The surface this binder covers combines helices, an exposed strand and the loop that follows it, with arginines set among hydrophobic side chains. It belongs to a bacterial DUF5615 family PIN-like protein.

Target sequence: MRFLLDESADARLGFHMRSLGHDVAAIAVDFPASLADPEVLAIAHREHRILITDDRHFGELVFVRLHPHSSVIYLRLGKHAELPTKIGRLDHVLTHFADRLDQFLVVTRERVRVGGLAEE

Starting minibinder, 91 residues: DEEEEKLDEKIAEEIIEYFKSLSKEDKKLFVKYLEEFVKSLPEEDINGEPIEKVNKKMSKKFPKEEINRILYLYTDDEAIKKLLERVEKLL

A model of the two together, with the target as the first chain:
């Protein structure tokens, strides 16, 4: 699968996902620094990449501002979540929600929720 | 953080302002749909049915803009729970 890792997300997730055979681009590494969130979302959409982010601002862009977007995996795991927890939750999403990776997914420590768009 | 909290409060206030404009019957229906959103929080939505069903039903009665504001708050469990509590007190 094809992913874009936002600056807010743990960069070590990129290494993990590439080890699983995924195509992962990272804003922090593969793009100019300081891209605004609308630009990040536009790159993900244009390049057909699933956006991985810890930044809830993408929820505003998708649901309130109605920006064109790819699917988003929003990680809401807490400020001090450790890498094994982040990896475990992401692996869980890719295993059990693979057919929902066209939507906005809210990932907490205990649950994955699908935030449907009003138009679909 | 502080910007998120300010935005959450602004969005919630906009929804509440809309809610206050509703008839008594429409207020009850709005609360019923918000309860369905909150009820879905503890469940994993493998098929997407709980949220899709509520969204479809609500879209028939309420403006898309308000539903999208709710969907934004739904990305934070505590934000959507707080909204429900606030509108219940105004019912």
């Amino acid at each position: 699968m094809r992913f874009l890792l936002d600056e807010s997300a743990d960069a070590r997730l990129g290494f993990h996902m590439r080890s699983l055979g995924h195509d992962v681009a990272a804003i922090a590494v593969d793009f100019p620094a300081s891209l605004a969130d609308p630009e990040v979302l536009a790159i993900a959409h244009r390049e057909h990449r699933i956006l991985i982010t810890d930044d809830r601002h993408f929820g505003e862009l998708v649901f309130v501002r109605l920006h064109p977007h790819s699917s988003v995996i929003y990680l809401r795991l807490g400020k001090h979540a450790e890498l094994p927890t982040k990896i475990g939750r992401l692996d869980h999403v890719l295993t059990h929600f693979a057919d929902r990776l066209d939507q906005f997914l809210v990932v907490t420590r205990e649950r994955v929720r699908v935030g449907g768009l009003a138009e679909e | 953080d502080e910007e998120e909290e300010k935005l959450d409060e602004k969005i919630a206030e906009e929804i509440i302002e809309y809610f206050k404009s509703l008839s008594k019957e429409d207020k009850k229906l709005f609360v019923k749909y918000l309860e369905e959103f909150v009820k879905s929080l503890p469940e994993e939505d493998i098929n997407g049915e709980p949220i899709e069903k509520v969204n479809k039903k609500m879209s028939k009665k309420f403006p898309k803009e308000e539903i999208n504001r709710i969907l934004y708050l739904y990305t934070d469990d505590e934000a959507i729970k707080k909204l429900l509590e606030r509108v219940e007190k105004l019912l």

All structures and outcomes here are computed, and none is measured in an experiment. Each round alters the current lead, initially the starting design. Residues belong to the binder unless marked as the target's.

## Round 1

Problem: Loop residue D45 only grazes target F97, V112 and V114. What does D to E at position 45 do?

Solution: Predicted binding is essentially unchanged, so D45 stays. The longer acid finds no lasting partner.

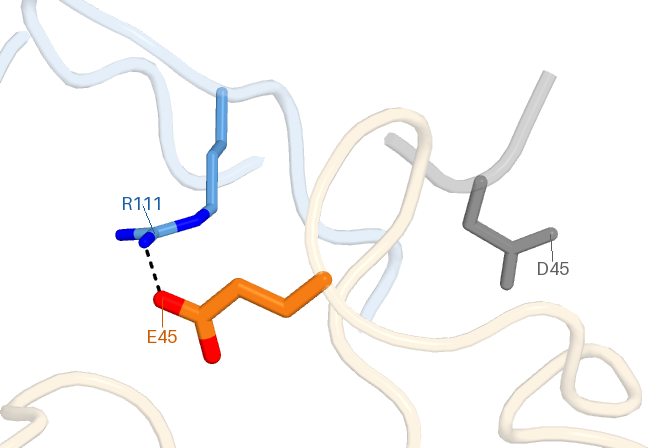
D to E at position 45 near target R111, with the old binder overlaid on the new pose: old side chain gray, new orange, target blue. Each close-up shows one of several predicted models, with close polar atoms joined by dashes; some don't hold up in repeat predictions, and the text doesn't count them.

## Round 2

Problem: In helix 3, N55 hydrogen-bonds to the backbone of target L117. How does N to Q at position 55 fare?

Solution: Predicted affinity rises, and this becomes the current lead. Q55 keeps the bond, while E52 reaches target Q103 and N68 engages target A118 and E119. The longer amide may let neighbouring residues settle against the target.

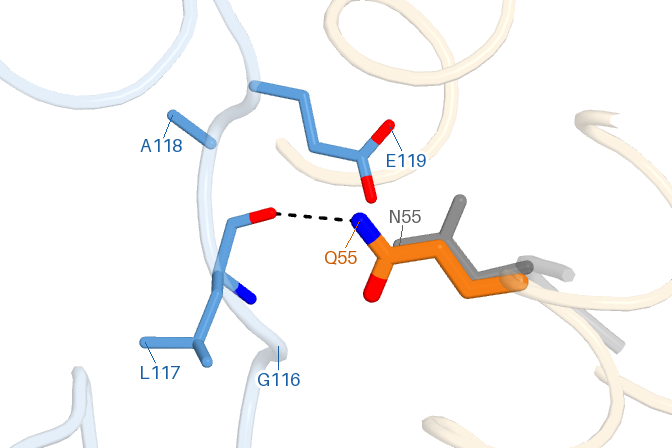
N to Q at position 55 beside target G116, L117, A118 and E119.

## Round 3

Problem: Loop residue E44 hydrogen-bonds to target H92 and the target V112 backbone, and rests against target F97 and R111. Y74, in helix 4, lies on target R113 and G115. What follows from E to I at position 44 with Y to W at position 74?

Solution: Predicted binding is greatly reduced. W74 adds contact with target V114 and a backbone hydrogen bond to target R113, but I44 disengages. The lost glutamate is a plausible cause, though this pair cannot establish that.

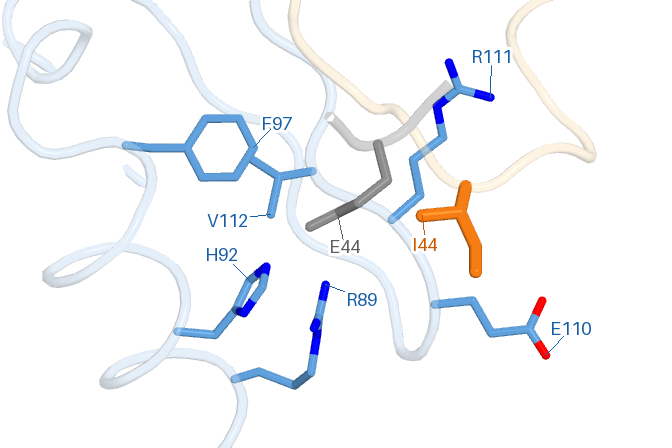
E to I at position 44 among target H92, F97, R111 and V112.

## Round 4

Problem: E4, in helix 1, forms a salt bridge with target R56, which L73 in helix 4 merely brushes. What about E to Y at position 4 with L to S at position 73?

Solution: The pair is predicted to bind far worse. Y4 leans on target R56 without pairing charges, S73 stays marginal, and the binder shifts. Losing leucine might disturb the binder's own packing, but the two effects are not separated.

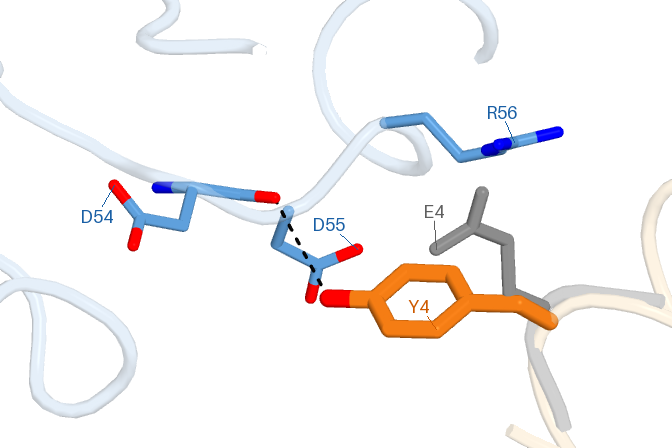
E to Y at position 4 near target D54, D55 and R56, with the old binder overlaid.

## Round 5

Problem: E44 holds its hydrogen bonds to target H92 and V112. What does E to I at position 44 do alone?

Solution: Predicted affinity falls sharply. I44 makes no stable contact, so this substitution suffices for a loss like that in round 3. A hydrocarbon side chain probably suits this histidine and arginine patch poorly.

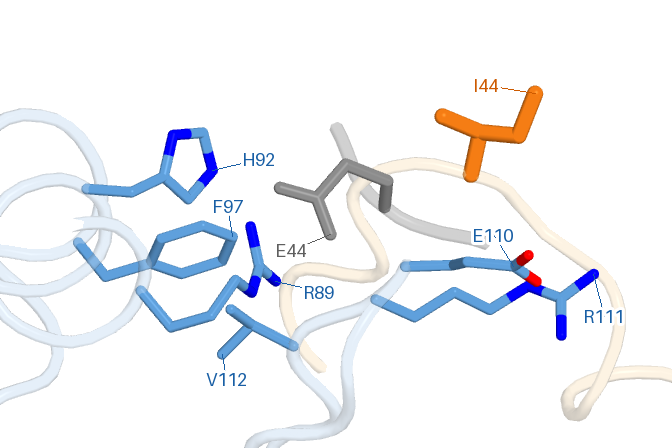
E to I at position 44 with target H92, F97, R111 and V112.

## Round 6

Problem: E44 also lies against target R111. How does E to R at position 44 compare?

Solution: It is predicted to weaken binding. R44 only skims target E110 and R111, while D45 picks up a hydrogen bond to target H92, perhaps cushioning the charge reversal.

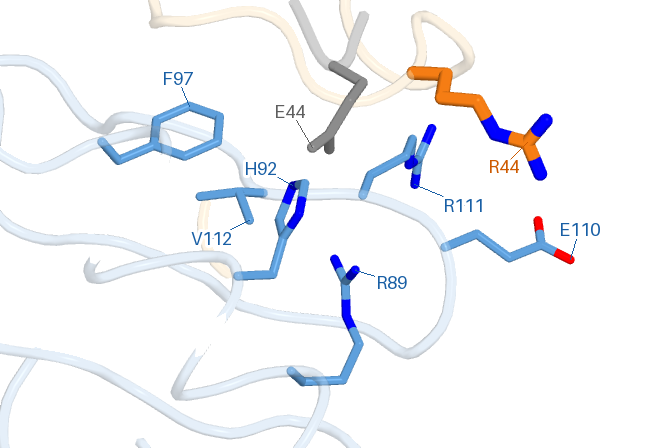
E to R at position 44 near target H92, E110 and R111.

## Round 7

Problem: E4 pairs with target R56, and L41 in helix 2 rests on target R113. What comes of E to S at position 4 with L to E at position 41?

Solution: The pair is predicted to be tolerated, without displacing the current lead. S4 gives up the salt bridge and E44 loses its hydrogen bonds, but E41 forms a salt bridge with target R111. Gains and losses may cancel.

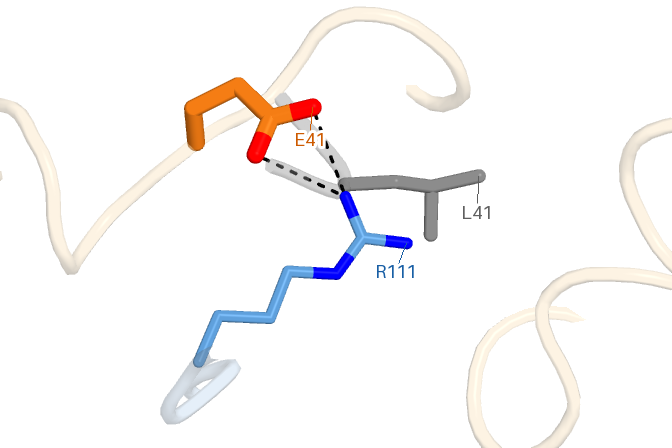
L to E at position 41 beside target R111, with the old binder overlaid.

## Round 8

Problem: E44 contacts target H92 and R111, while Y74 covers target R113 and G115. What happens with E to K at position 44 and Y to K at position 74?

Solution: The combination is predicted to be very damaging. Neither lysine keeps hold of the target, plausibly because the nearby arginines repel them.

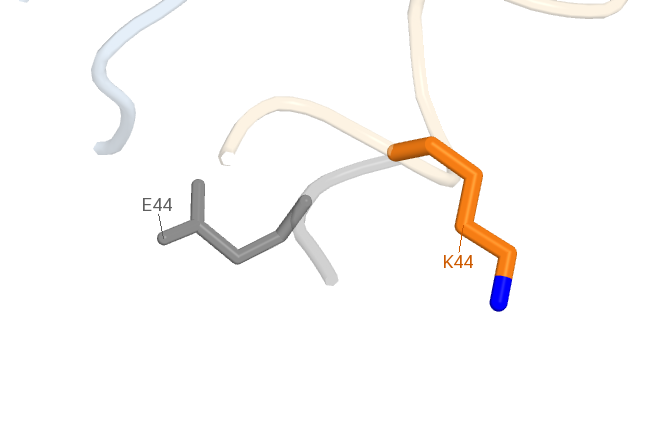
E to K at position 44, with the old binder overlaid and no target residue near enough to draw.

## Round 9

Problem: Loop residue G48 scarcely meets target R100 and V114, and L71 in helix 4 sits against target F63. How do G to Y at position 48 and L to N at position 71 fare?

Solution: Predicted affinity falls steeply. Y48 touches target F97, R100 and V114, and N71 adds a hydrogen bond to the target G116 backbone, yet E44 loses its hydrogen bonds. Loop crowding or a polar group against phenylalanine could be responsible.

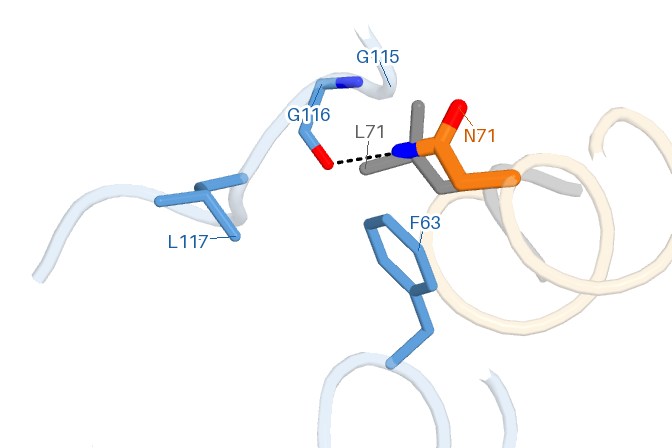
L to N at position 71 near target F63, G115, G116 and L117.

## Round 10

Problem: D8 in helix 1 pairs with target R56, and G48 lies just by target V114. What do D to E at position 8 and G to A at position 48 bring?

Solution: Predicted binding is much reduced. E8 keeps the salt bridge and A48 meets target V114, but E4 releases target R56 and E44 loses its bond to target H92. The loop may need glycine's flexibility, although G48 is never replaced alone.

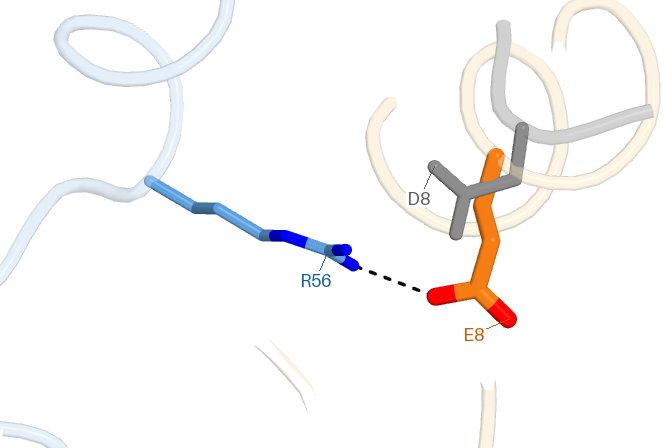
D to E at position 8 beside target R56.

## Round 11

Problem: L71 contacts target F63. What is the effect of L to M at position 71?

Solution: This design is predicted to bind worse. M71 touches target F63 and also target G115, while hydrogen bonds elsewhere are rearranged or lost. The contacts offer no clear explanation.

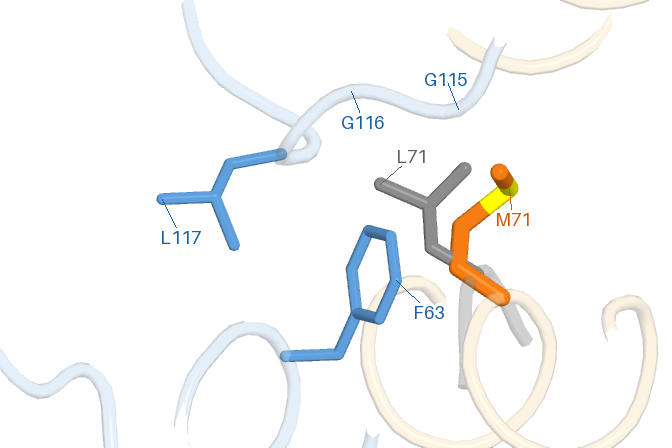
L to M at position 71 near target F63 and G115.

## Round 12

Problem: Loop residue D76 forms salt bridges with target R56 and R76. What does D to W at position 76 do?

Solution: Predicted binding is reduced. W76 lies against both arginines, but that packing probably cannot replace charge pairing.

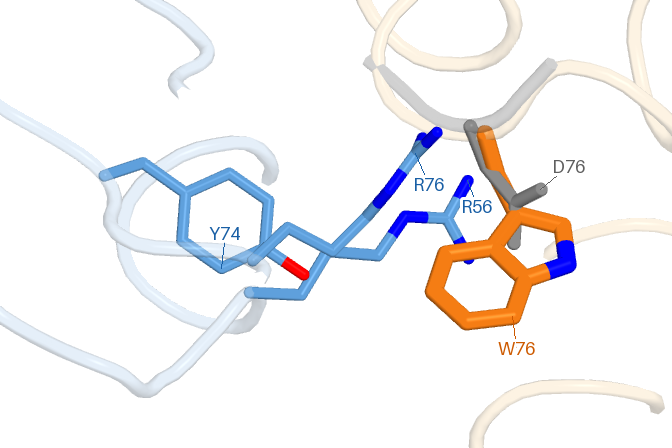
D to W at position 76 among target R56, Y74 and R76.

## Round 13

Problem: L71 touches target F63, and Y74 touches target R113 and G115. What results from L to M at position 71 with Y to W at position 74?

Solution: The pair is predicted to strengthen binding and joins Q55 in the current lead. M71 reaches target G115. W74 spreads over target V106, R113, V114 and G115, and its backbone hydrogen-bonds to target R113. Since methionine alone is unfavorable, tryptophan appears to make the difference, probably through its broader ring. Whether it needs M71 is untested.

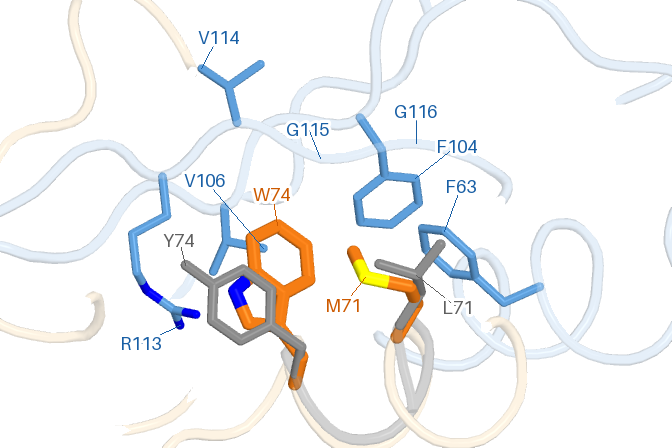
Y to W at position 74 and L to M at position 71 against target F63, V106, R113 and G115.

## Round 14

Problem: L73 hardly reaches target R56. How does L to F at position 73 fare?

Solution: Predicted affinity holds about level, and L73 stays. F73 is just as peripheral, which may explain the tolerance, even though E44 loses several contacts.

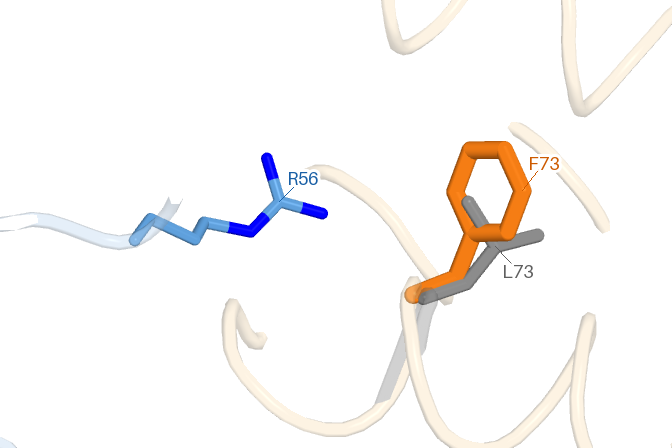
L to F at position 73 near target R56.

## Round 15

Problem: I11 in helix 1 rests on target V64, and E44 retains its site around target H92. What about I to T at position 11 with E to Y at position 44?

Solution: Predicted affinity falls. Neither new residue stays in contact, and D45 loses its backbone pairing with target V112. Lost hydrophobic packing, lost charge or both may contribute.

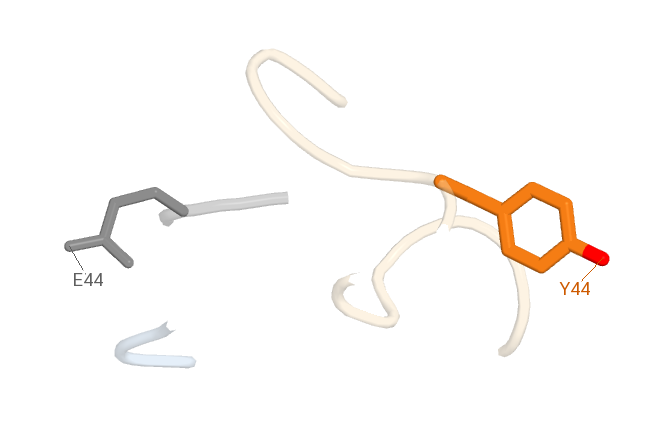
E to Y at position 44, with the old binder overlaid and no target residue within drawing range.

## Round 16

Problem: L41 lies on target R113, and E44 contacts target H92, F97, R111 and V112. What follows from L to E at position 41 with E to Q at position 44?

Solution: Predicted binding is roughly unchanged, and the current lead stands. Q44 has no lasting contact, but E41 pairs with target R111. An acid at position 41 may stand in for the one removed.

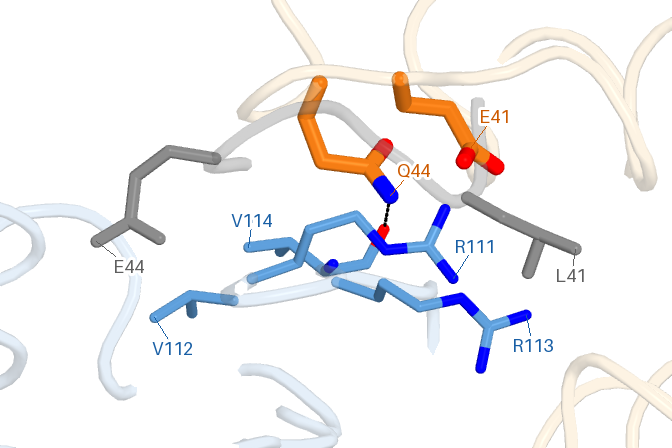
E to Q at position 44 and L to E at position 41 along target R111 to V114, with the old binder overlaid.

## What the predictions favor

The best design carries N to Q at position 55, L to M at position 71 and Y to W at position 74. It is predicted to bind far better than the start, with a confidently modelled interface.

Final sequence: DEEEEKLDEKIAEEIIEYFKSLSKEDKKLFVKYLEEFVKSLPEEDINGEPIEKVQKKMSKKFPKEEINRIMYLWTDDEAIKKLLERVEKLL

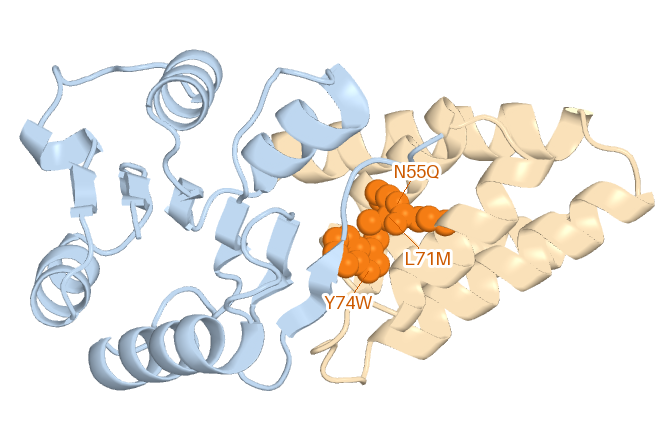
The final complex, with the target pale blue, the binder pale orange and the substituted side chains as orange spheres.

The predictions favor acids facing the target's arginines: E4, D8 and D76 around target R56, D76 also at target R76, and D77 at target R113. They also favor an acid near target R111, supplied by E44 or possibly by glutamate at position 41.

Helix 4 provides much of the packing. Y72 covers the target helix from R56 to V64, M71 and T75 meet target F63, and the large aromatic W74 lies across the target's strands. Methionine at position 71 is favored only alongside that tryptophan. Glutamine at position 55 offers an amide to the backbone of the target's loop.

The predictions argue against removing the acid at position 44 with no replacement nearby, or trading D76 for bulk. Less certainly, since the evidence comes from paired substitutions, they discourage replacing G48, putting lysine at position 74, or making positions 11, 71 and 73 polar.